# Recognition of a DUF3310 Domain by a Helical Minibinder

A tyrosine lay where two helices of the binder met the target, offering its ring to nonpolar side chains from one and a hydrogen bond to an aspartate from the other. The target was a DUF3310 domain-containing protein from an uncultured Mitsuokella species, and the binder was an 84-residue minibinder.

Target sequence: MADVIHPAYYNSKSGRDVIEVAMDFGLNVFQFNTLKYLVRAGRKDPSKTLEDISKAEEYLERWKDYVKKEGRG

Starting binder sequence: PSPANQRQIADLQVLLRNPNPTAEELMAILRKHDPAIARQVGEQMRQAREAIAGVARSEEDAAEDERDTVVFLIRPTIRKLRNQ

This is the structural model for those sequences.
């Protein structure tokens, strides 16, 4: 394990965590939080899977809004 | 490694023993050891808070999102320290 300052449900089967993946791809904060909730859905609390999917959707909408606001997209 | 780098590693190792440090705890350690990076991360966090505000349905999830965002922003620094 490269780092223990994150929940275990962020870990992949290969030992990389979602924060490392987001950093390696240079994701922005919208992309990172979208990915985080996709990874978390069904793993942290299976009874809240739909709620976690909804959060990923919200972050995608906010990213779209940010791109539209910058105007050149 | 320099004595300043050894202190940074020791403080980060304290955080490693706490599996759920708050965003404020992480920023406090970063300010102590690298004020310039802390200022840059703080600016990024101000912008990020606007992006993450209101998504969380509970205070617990809101705090987690802020913490995870700080970890994401400082992860390159942590990786460099661990690889030295």
């Amino acid at each position: 394990m490269a780092d223990v300052i994150h929940p275990a449900y962020y870990n992949s089967k290969s030992g990389r965590d979602v924060i490392e993946v987001a950093m390696d791809f240079g994701l922005n904060v919208f992309q990172f939080n979208t990915l985080k909730y996709l990874v978390r859905a069904g793993r942290k609390d299976p009874s809240k899977t739909l709620e976690d999917i909804s959060k990923a959707e919200e972050y995608l909408e906010r990213w779209k809004d940010y791109v539209k606001k910058e105007g050149r997209g | 490694p320099s004595p300043a780098n050894q202190r940074q590693i020791a403080d980060l190792q304290v955080l490693l023993r706490n599996p759920n440090p708050t965003a404020e705890e992480l920023m406090a350690i970063l300010r102590k050891h690298d004020p310039a990076i802390a200022r840059q991360v703080g600016e990024q966090m101000r912008q990020a808070r606007e992006a993450i505000a209101g998504v969380a349905r509970s205070e617990e999830d809101a705090a987690e999102d802020e913490r995870d965002t700080v970890v994401f922003l400082i992860r390159p620094t942590i990786r460099k320290l661990r690889n030295q």

All structures and binding effects described here came from computation, not from measurement.

In the starting model, binder helix 3 lay against that tyrosine, Y59, and the target's V29, F30 and R62. Helix 4 ran from the target's basic K36, R40, K44 and K55, across its nonpolar I19, M23 and F32, to its acidic D17, E20 and D24. Each trial made one edit to the best binder so far, called the template.

## Trial 1: I78L

The edit was I78L, in helix 4, and the predicted outcome was essentially no change in affinity. The isoleucine had only grazed the target's D3 and I5, and the leucine merely brushed V4. Such a marginal position apparently did not discriminate between isomers. The template kept I78.

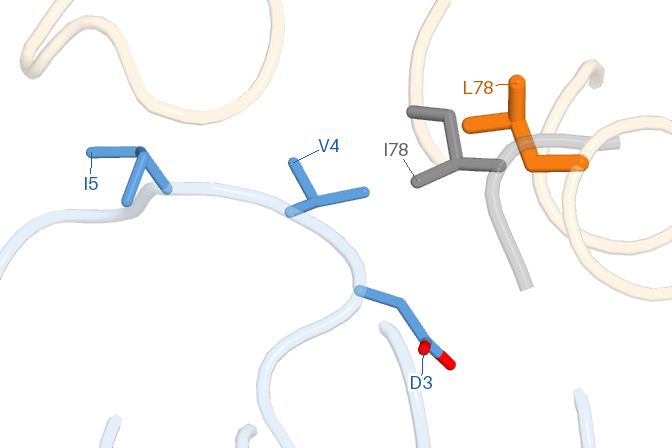
I78L beside target D3, V4 and I5, with the old side chain in gray, the new one in orange and target residues in blue. Only one of the repeated predictions is pictured each time, with dashes for its possible hydrogen bonds; the text follows the consensus of the predictions, so the two can differ.

## Trial 2: L16A

As a variant of the template, L16A was predicted to be about as effective a binder. From helix 1, the leucine had rested against the target's D3, V4 and I5, whereas alanine made no lasting contact. This contact with the target's N-terminal segment therefore seemed to contribute little. The edit was not carried forward.

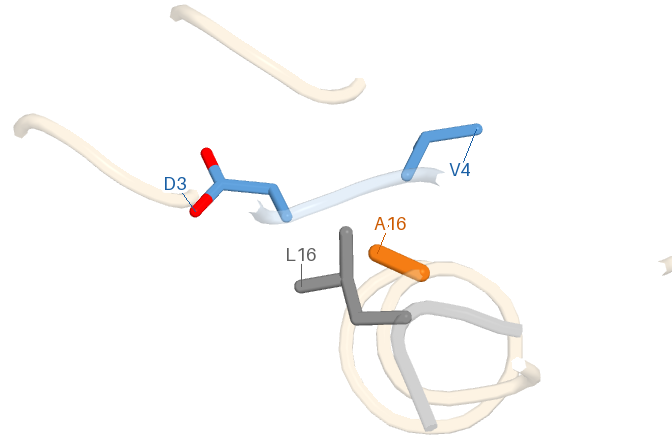
L16A with target D3 and V4, the old binder superimposed on the new pose.

## Trial 3: R79Q

With R79Q, the modelled binder appeared to hold the target about as tightly. The helix 4 arginine had formed salt bridges with the target's E20 and D24 and leaned on M23, while glutamine only skimmed M23. Arginine had also lain near the target's R16, so relief from repulsion may have offset the lost attraction. The template retained R79.

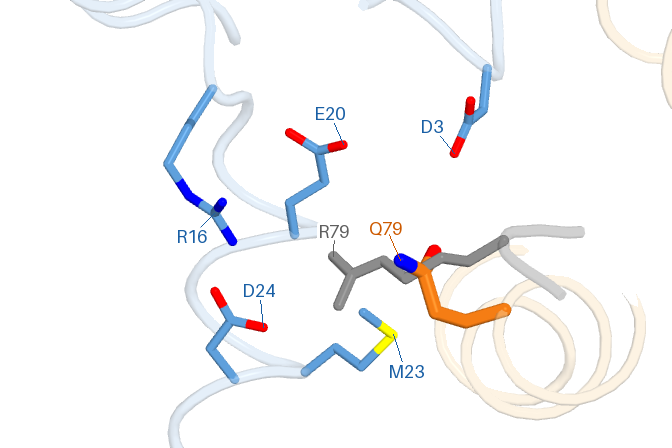
R79Q among target R16, E20, M23 and D24.

## Trial 4: V55A

Against the template, the V55A variant won on predicted affinity by a wide margin. The valine, in helix 3, had pressed against the target's K55, E58, Y59 and R62, whereas alanine touched only E58 and Y59.

The surroundings also adjusted. Binder D65 gained a salt bridge to target K55, and binder T69 a hydrogen bond to target N33. Target R62 lost its hydrogen bonds to the binder backbone at A51 and A53 and lay against A51 instead, while binder D61 lost its bridge to target R40. Plausibly the smaller side chain let the helices seat better, and alanine also suits a helix better than β-branched valine does. V55A entered the template.

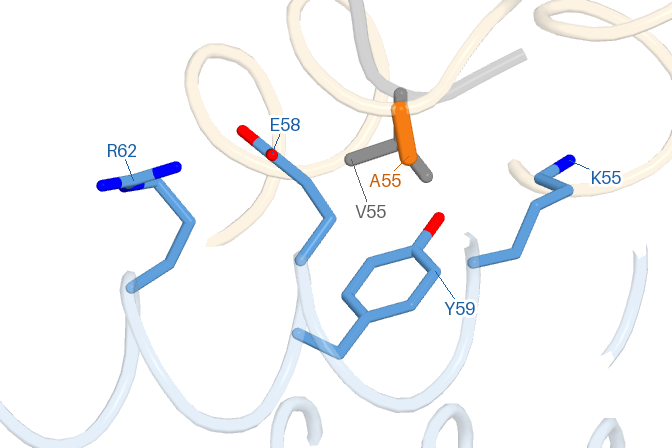
V55A facing target K55, E58, Y59 and R62.

## Trial 5: S58D

S58D, when placed in the template, shifted computed binding very unfavorably. Neither residue at this binder loop position had a steady partner on the target, so the contacts did not explain the result. One possibility was that serine helped to shape the turn into helix 4. The serine stayed.

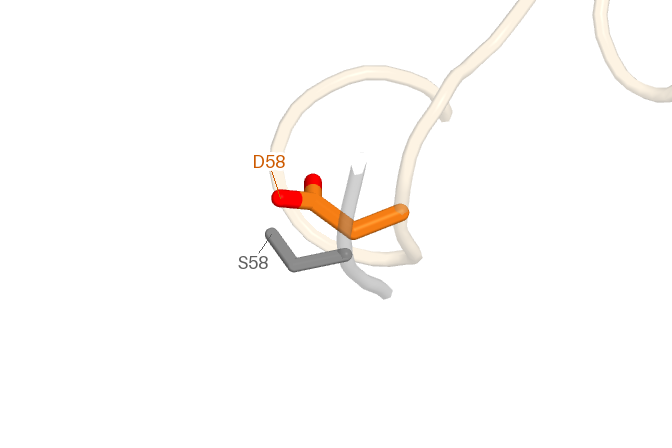
S58D, with no target residue near enough to be drawn.

## Trial 6: H33N

Were H33N adopted, the prediction ran, the target would be held about equally tightly. Neither histidine nor asparagine engaged the target from this position in helix 2. A hydrogen bond appeared elsewhere, between binder R75 and target H6, without evident benefit. The template was unchanged.

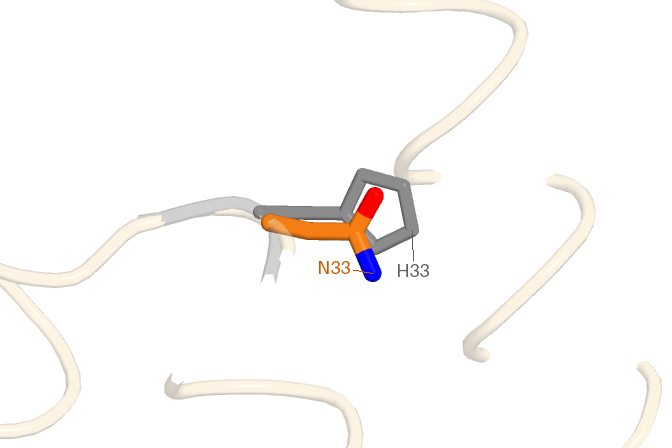
H33N, with no target residue within drawing range.

## Trial 7: V71I

For V71I, in helix 4, the predicted outcome was no appreciable change in affinity. Valine and isoleucine both lay against the target's I19, so the added carbon found no new partner. A new contact between binder R57 and target E51 brought no apparent advantage, and V71 remained.

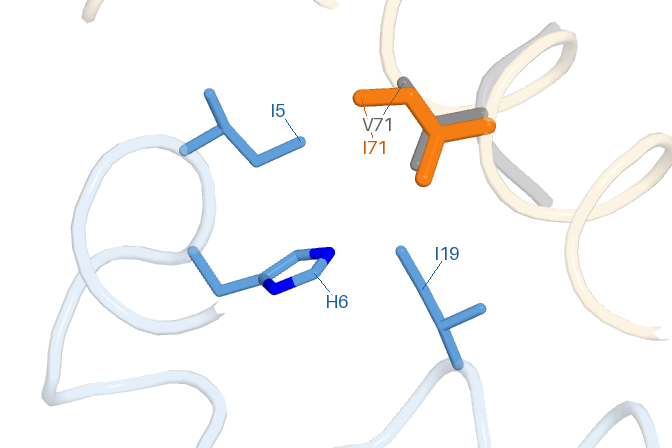
V71I near target I5, H6 and I19.

## Trial 8: D65W

The D65W variant of the template was computed to be a far weaker binder. From helix 4, the aspartate had formed salt bridges with the target's K36 and K55 and hydrogen bonds with Y37 and Y59, while also resting against Y37. Tryptophan preserved only a hydrogen bond to Y59. In addition, binder T69 and L73 came away from target V29, and T69 lost its bond to target N33.

A compact carboxylate complements a cluster of lysines and tyrosine hydroxyls. The bulky, neutral indole probably both broke that network and displaced its neighbors. The edit was discarded.

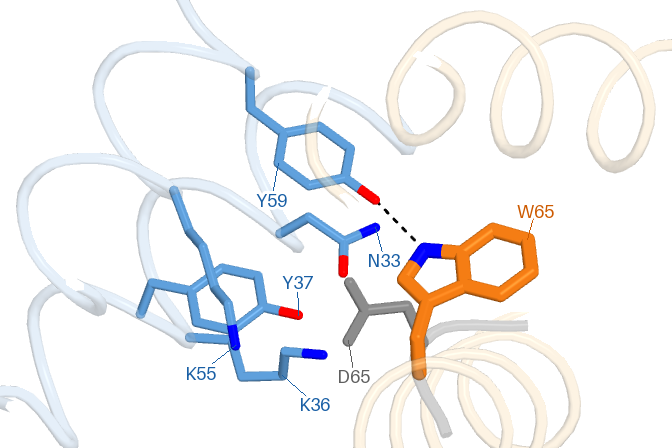
D65W among target N33, K36, Y37, K55 and Y59.

## Trial 9: A55H

With A55H, the binder appeared in the model to bind less tightly. Histidine kept the contact with the target's E58 and reached R62, forming a hydrogen bond there, but gave up Y59. The bridge from binder D65 to target K55, which had arrived with alanine, disappeared. Taken with the valine result, this suggested that bulk here interfered with the neighboring polar network. Alanine was kept.

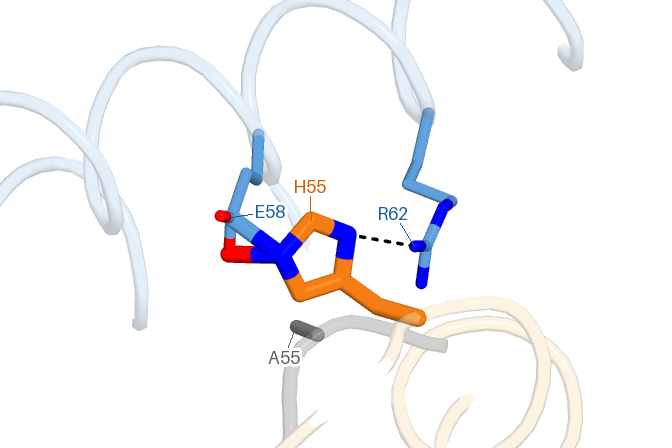
A55H with target E58 and R62, the old binder overlaid on the new pose.

## Trial 10: L73A

Set against the template, L73A lost on predicted affinity. The helix 4 leucine had made a nonpolar contact with the target's V29, which alanine did not maintain. Farther along, binder R79 lost its hold on target M23 and D24. The leucine may thus have helped to position the helix, and it stayed in the template.

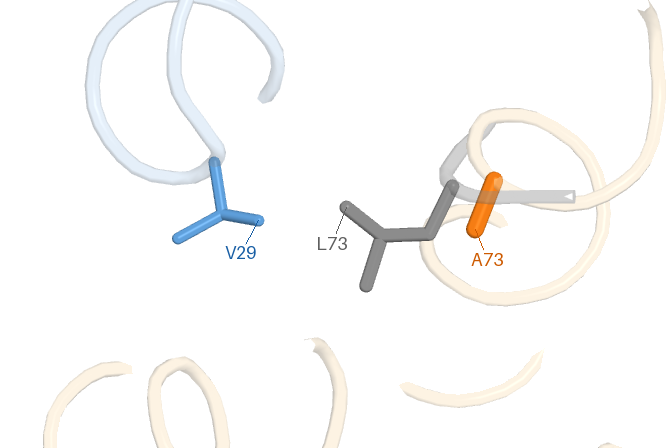
L73A beside target V29.

## Trial 11: P76M

Placed in the template, P76M shifted predicted binding favorably. Proline had touched only the target's M23, while methionine extended to G26 as well. Elsewhere, binder Q47 met target F30, and a backbone hydrogen bond linked binder A55 to target K55. The longer nonpolar side chain may have covered the surface better, or removing proline may have relaxed helix 4. The edit joined V55A in the template.

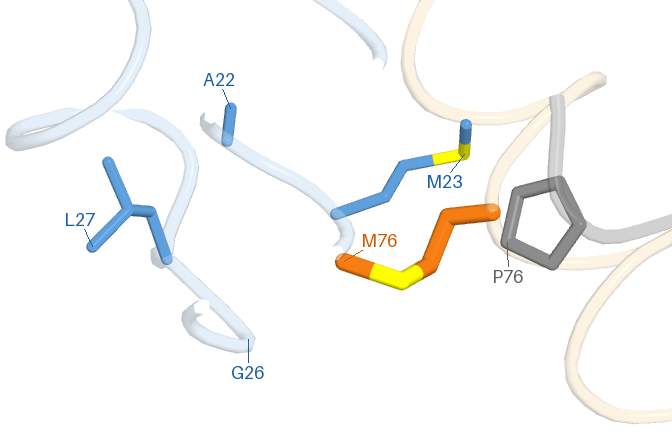
P76M with target A22, M23, G26 and L27.

## Trial 12: D68V

If D68V were adopted, the target was expected to be held about as firmly as before. Valine preserved this helix 4 position's contacts with the target's F32 and K36 but forfeited the salt bridge to K36. Binder E64 also lost its bridge to target K44, and binder T69 its contact with target V29. Nonpolar contact may have compensated for the missing charge. The template kept D68.

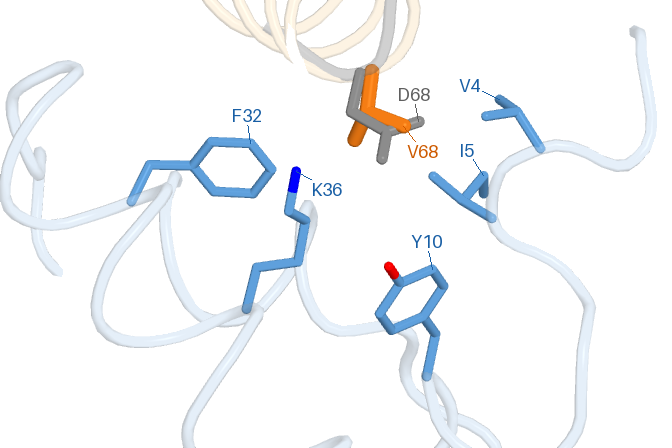
D68V near target Y10, F32 and K36.

## Trial 13: L73W

For L73W, the predicted outcome was a loss of affinity. In this template the leucine only just reached the target's V29, and tryptophan found no stable partner at all. In helix 3, binder Q47 lost its packing against target F30 and Y66, and binder E50 its bridge to target K69, although on helix 4 D68 gained a hydrogen bond to target Y10. Since both smaller and larger residues had fared worse, leucine's size perhaps supported the binder's own arrangement of helices. L73 was retained.

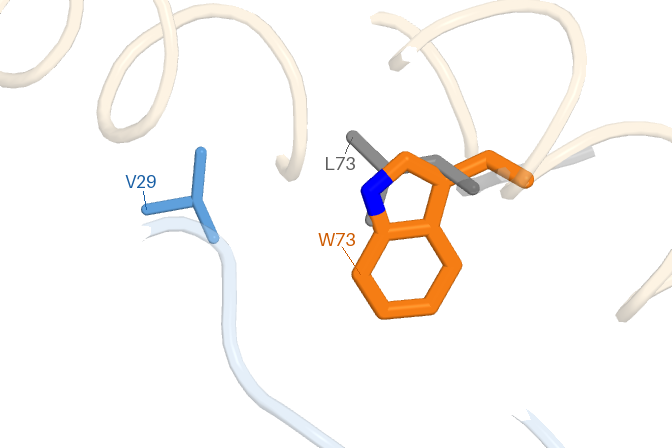
L73W beside target V29.

## Trial 14: M76L

As a variant of the template, M76L was modelled as a similarly effective binder. Leucine stayed against the target's M23 but did not reach G26. The earlier gain at this position therefore probably owed less to G26 than to replacing proline with a helix-compatible nonpolar residue. Methionine remained in the template.

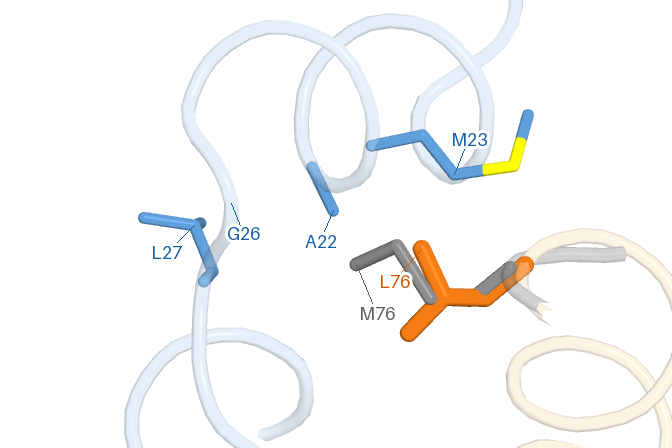
M76L with target A22, M23, G26 and L27.

## Trial 15: F72W

With F72W, the binder was predicted to grip the target less tightly. The helix 4 phenylalanine had nestled among the target's A22, M23 and F32. Tryptophan left M23, kept A22 and F32, and spread to I19, L27, N28 and V29. Binder Q47 also gained contact with target V29, and binder D68 a hydrogen bond to target Y10.

However, binder T69 parted from target V29 and N33, and binder M76 from target G26. The larger ring seemingly touched more of the target at the expense of its neighbors' fit. The edit was not kept.

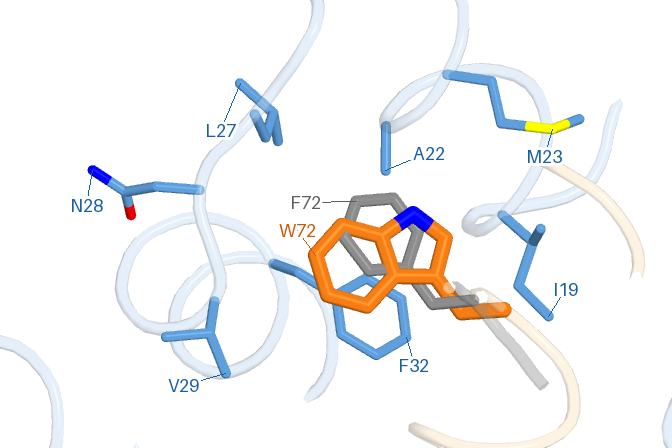
F72W among target I19, A22, M23, L27, N28, V29 and F32.

## Trial 16: V71A

Against the template, V71A roughly tied on predicted affinity. Alanine reduced the contact with the target's I19 to a light touch, while elsewhere binder R57 gained a salt bridge to target E51. With alanine and isoleucine each matching valine, the position seemed tolerant of modest changes in size. The template kept V71.

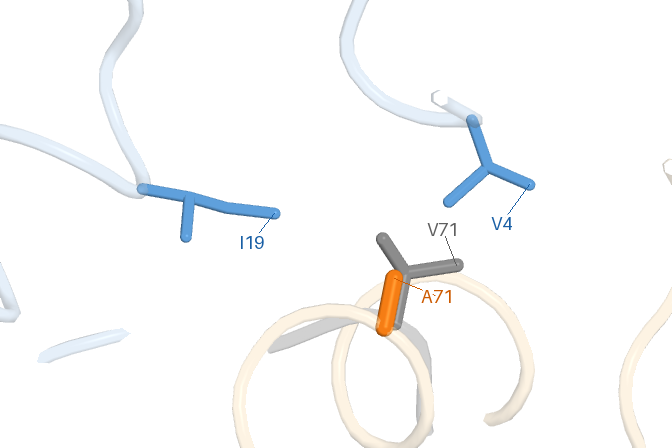
V71A near target V4 and I19.

## The resulting design

The best design overall carried V55A and P76M. It was predicted to bind far better than the starting binder, and its interface was modelled with confidence.

Final binder sequence: PSPANQRQIADLQVLLRNPNPTAEELMAILRKHDPAIARQVGEQMRQAREAIAGAARSEEDAAEDERDTVVFLIRMTIRKLRNQ

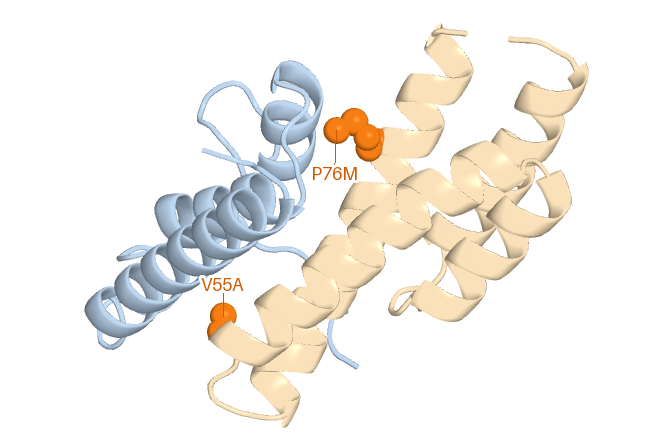
The whole final complex, with the target in pale blue, the binder in pale orange and the side chains changed by V55A and P76M as orange spheres.

## What the target asked of a binder

The predictions favored a polar anchor and a closely fitted nonpolar face, both on binder helix 4. The anchor was D65, whose carboxylate met the target's K36, K55, Y37 and Y59. The nonpolar face did best with phenylalanine at 72, against the target's A22, M23 and F32, with leucine at 73, and with methionine or leucine at 76, over target M23. In helix 3, position 55 favored a small residue, alanine, against the target's E58 and Y59, and the following loop did better with serine at 58. Binder positions 16, 33, 68, 71, 78 and 79 tolerated the replacements tried, even where a salt bridge was lost.

The predictions argued against bulk at binder position 55, aspartate at 58, alanine at 73, proline at 76, and tryptophan at 65, 72 or 73. They favored side chains sized to let their neighbors settle onto the target over those that simply touched more of it.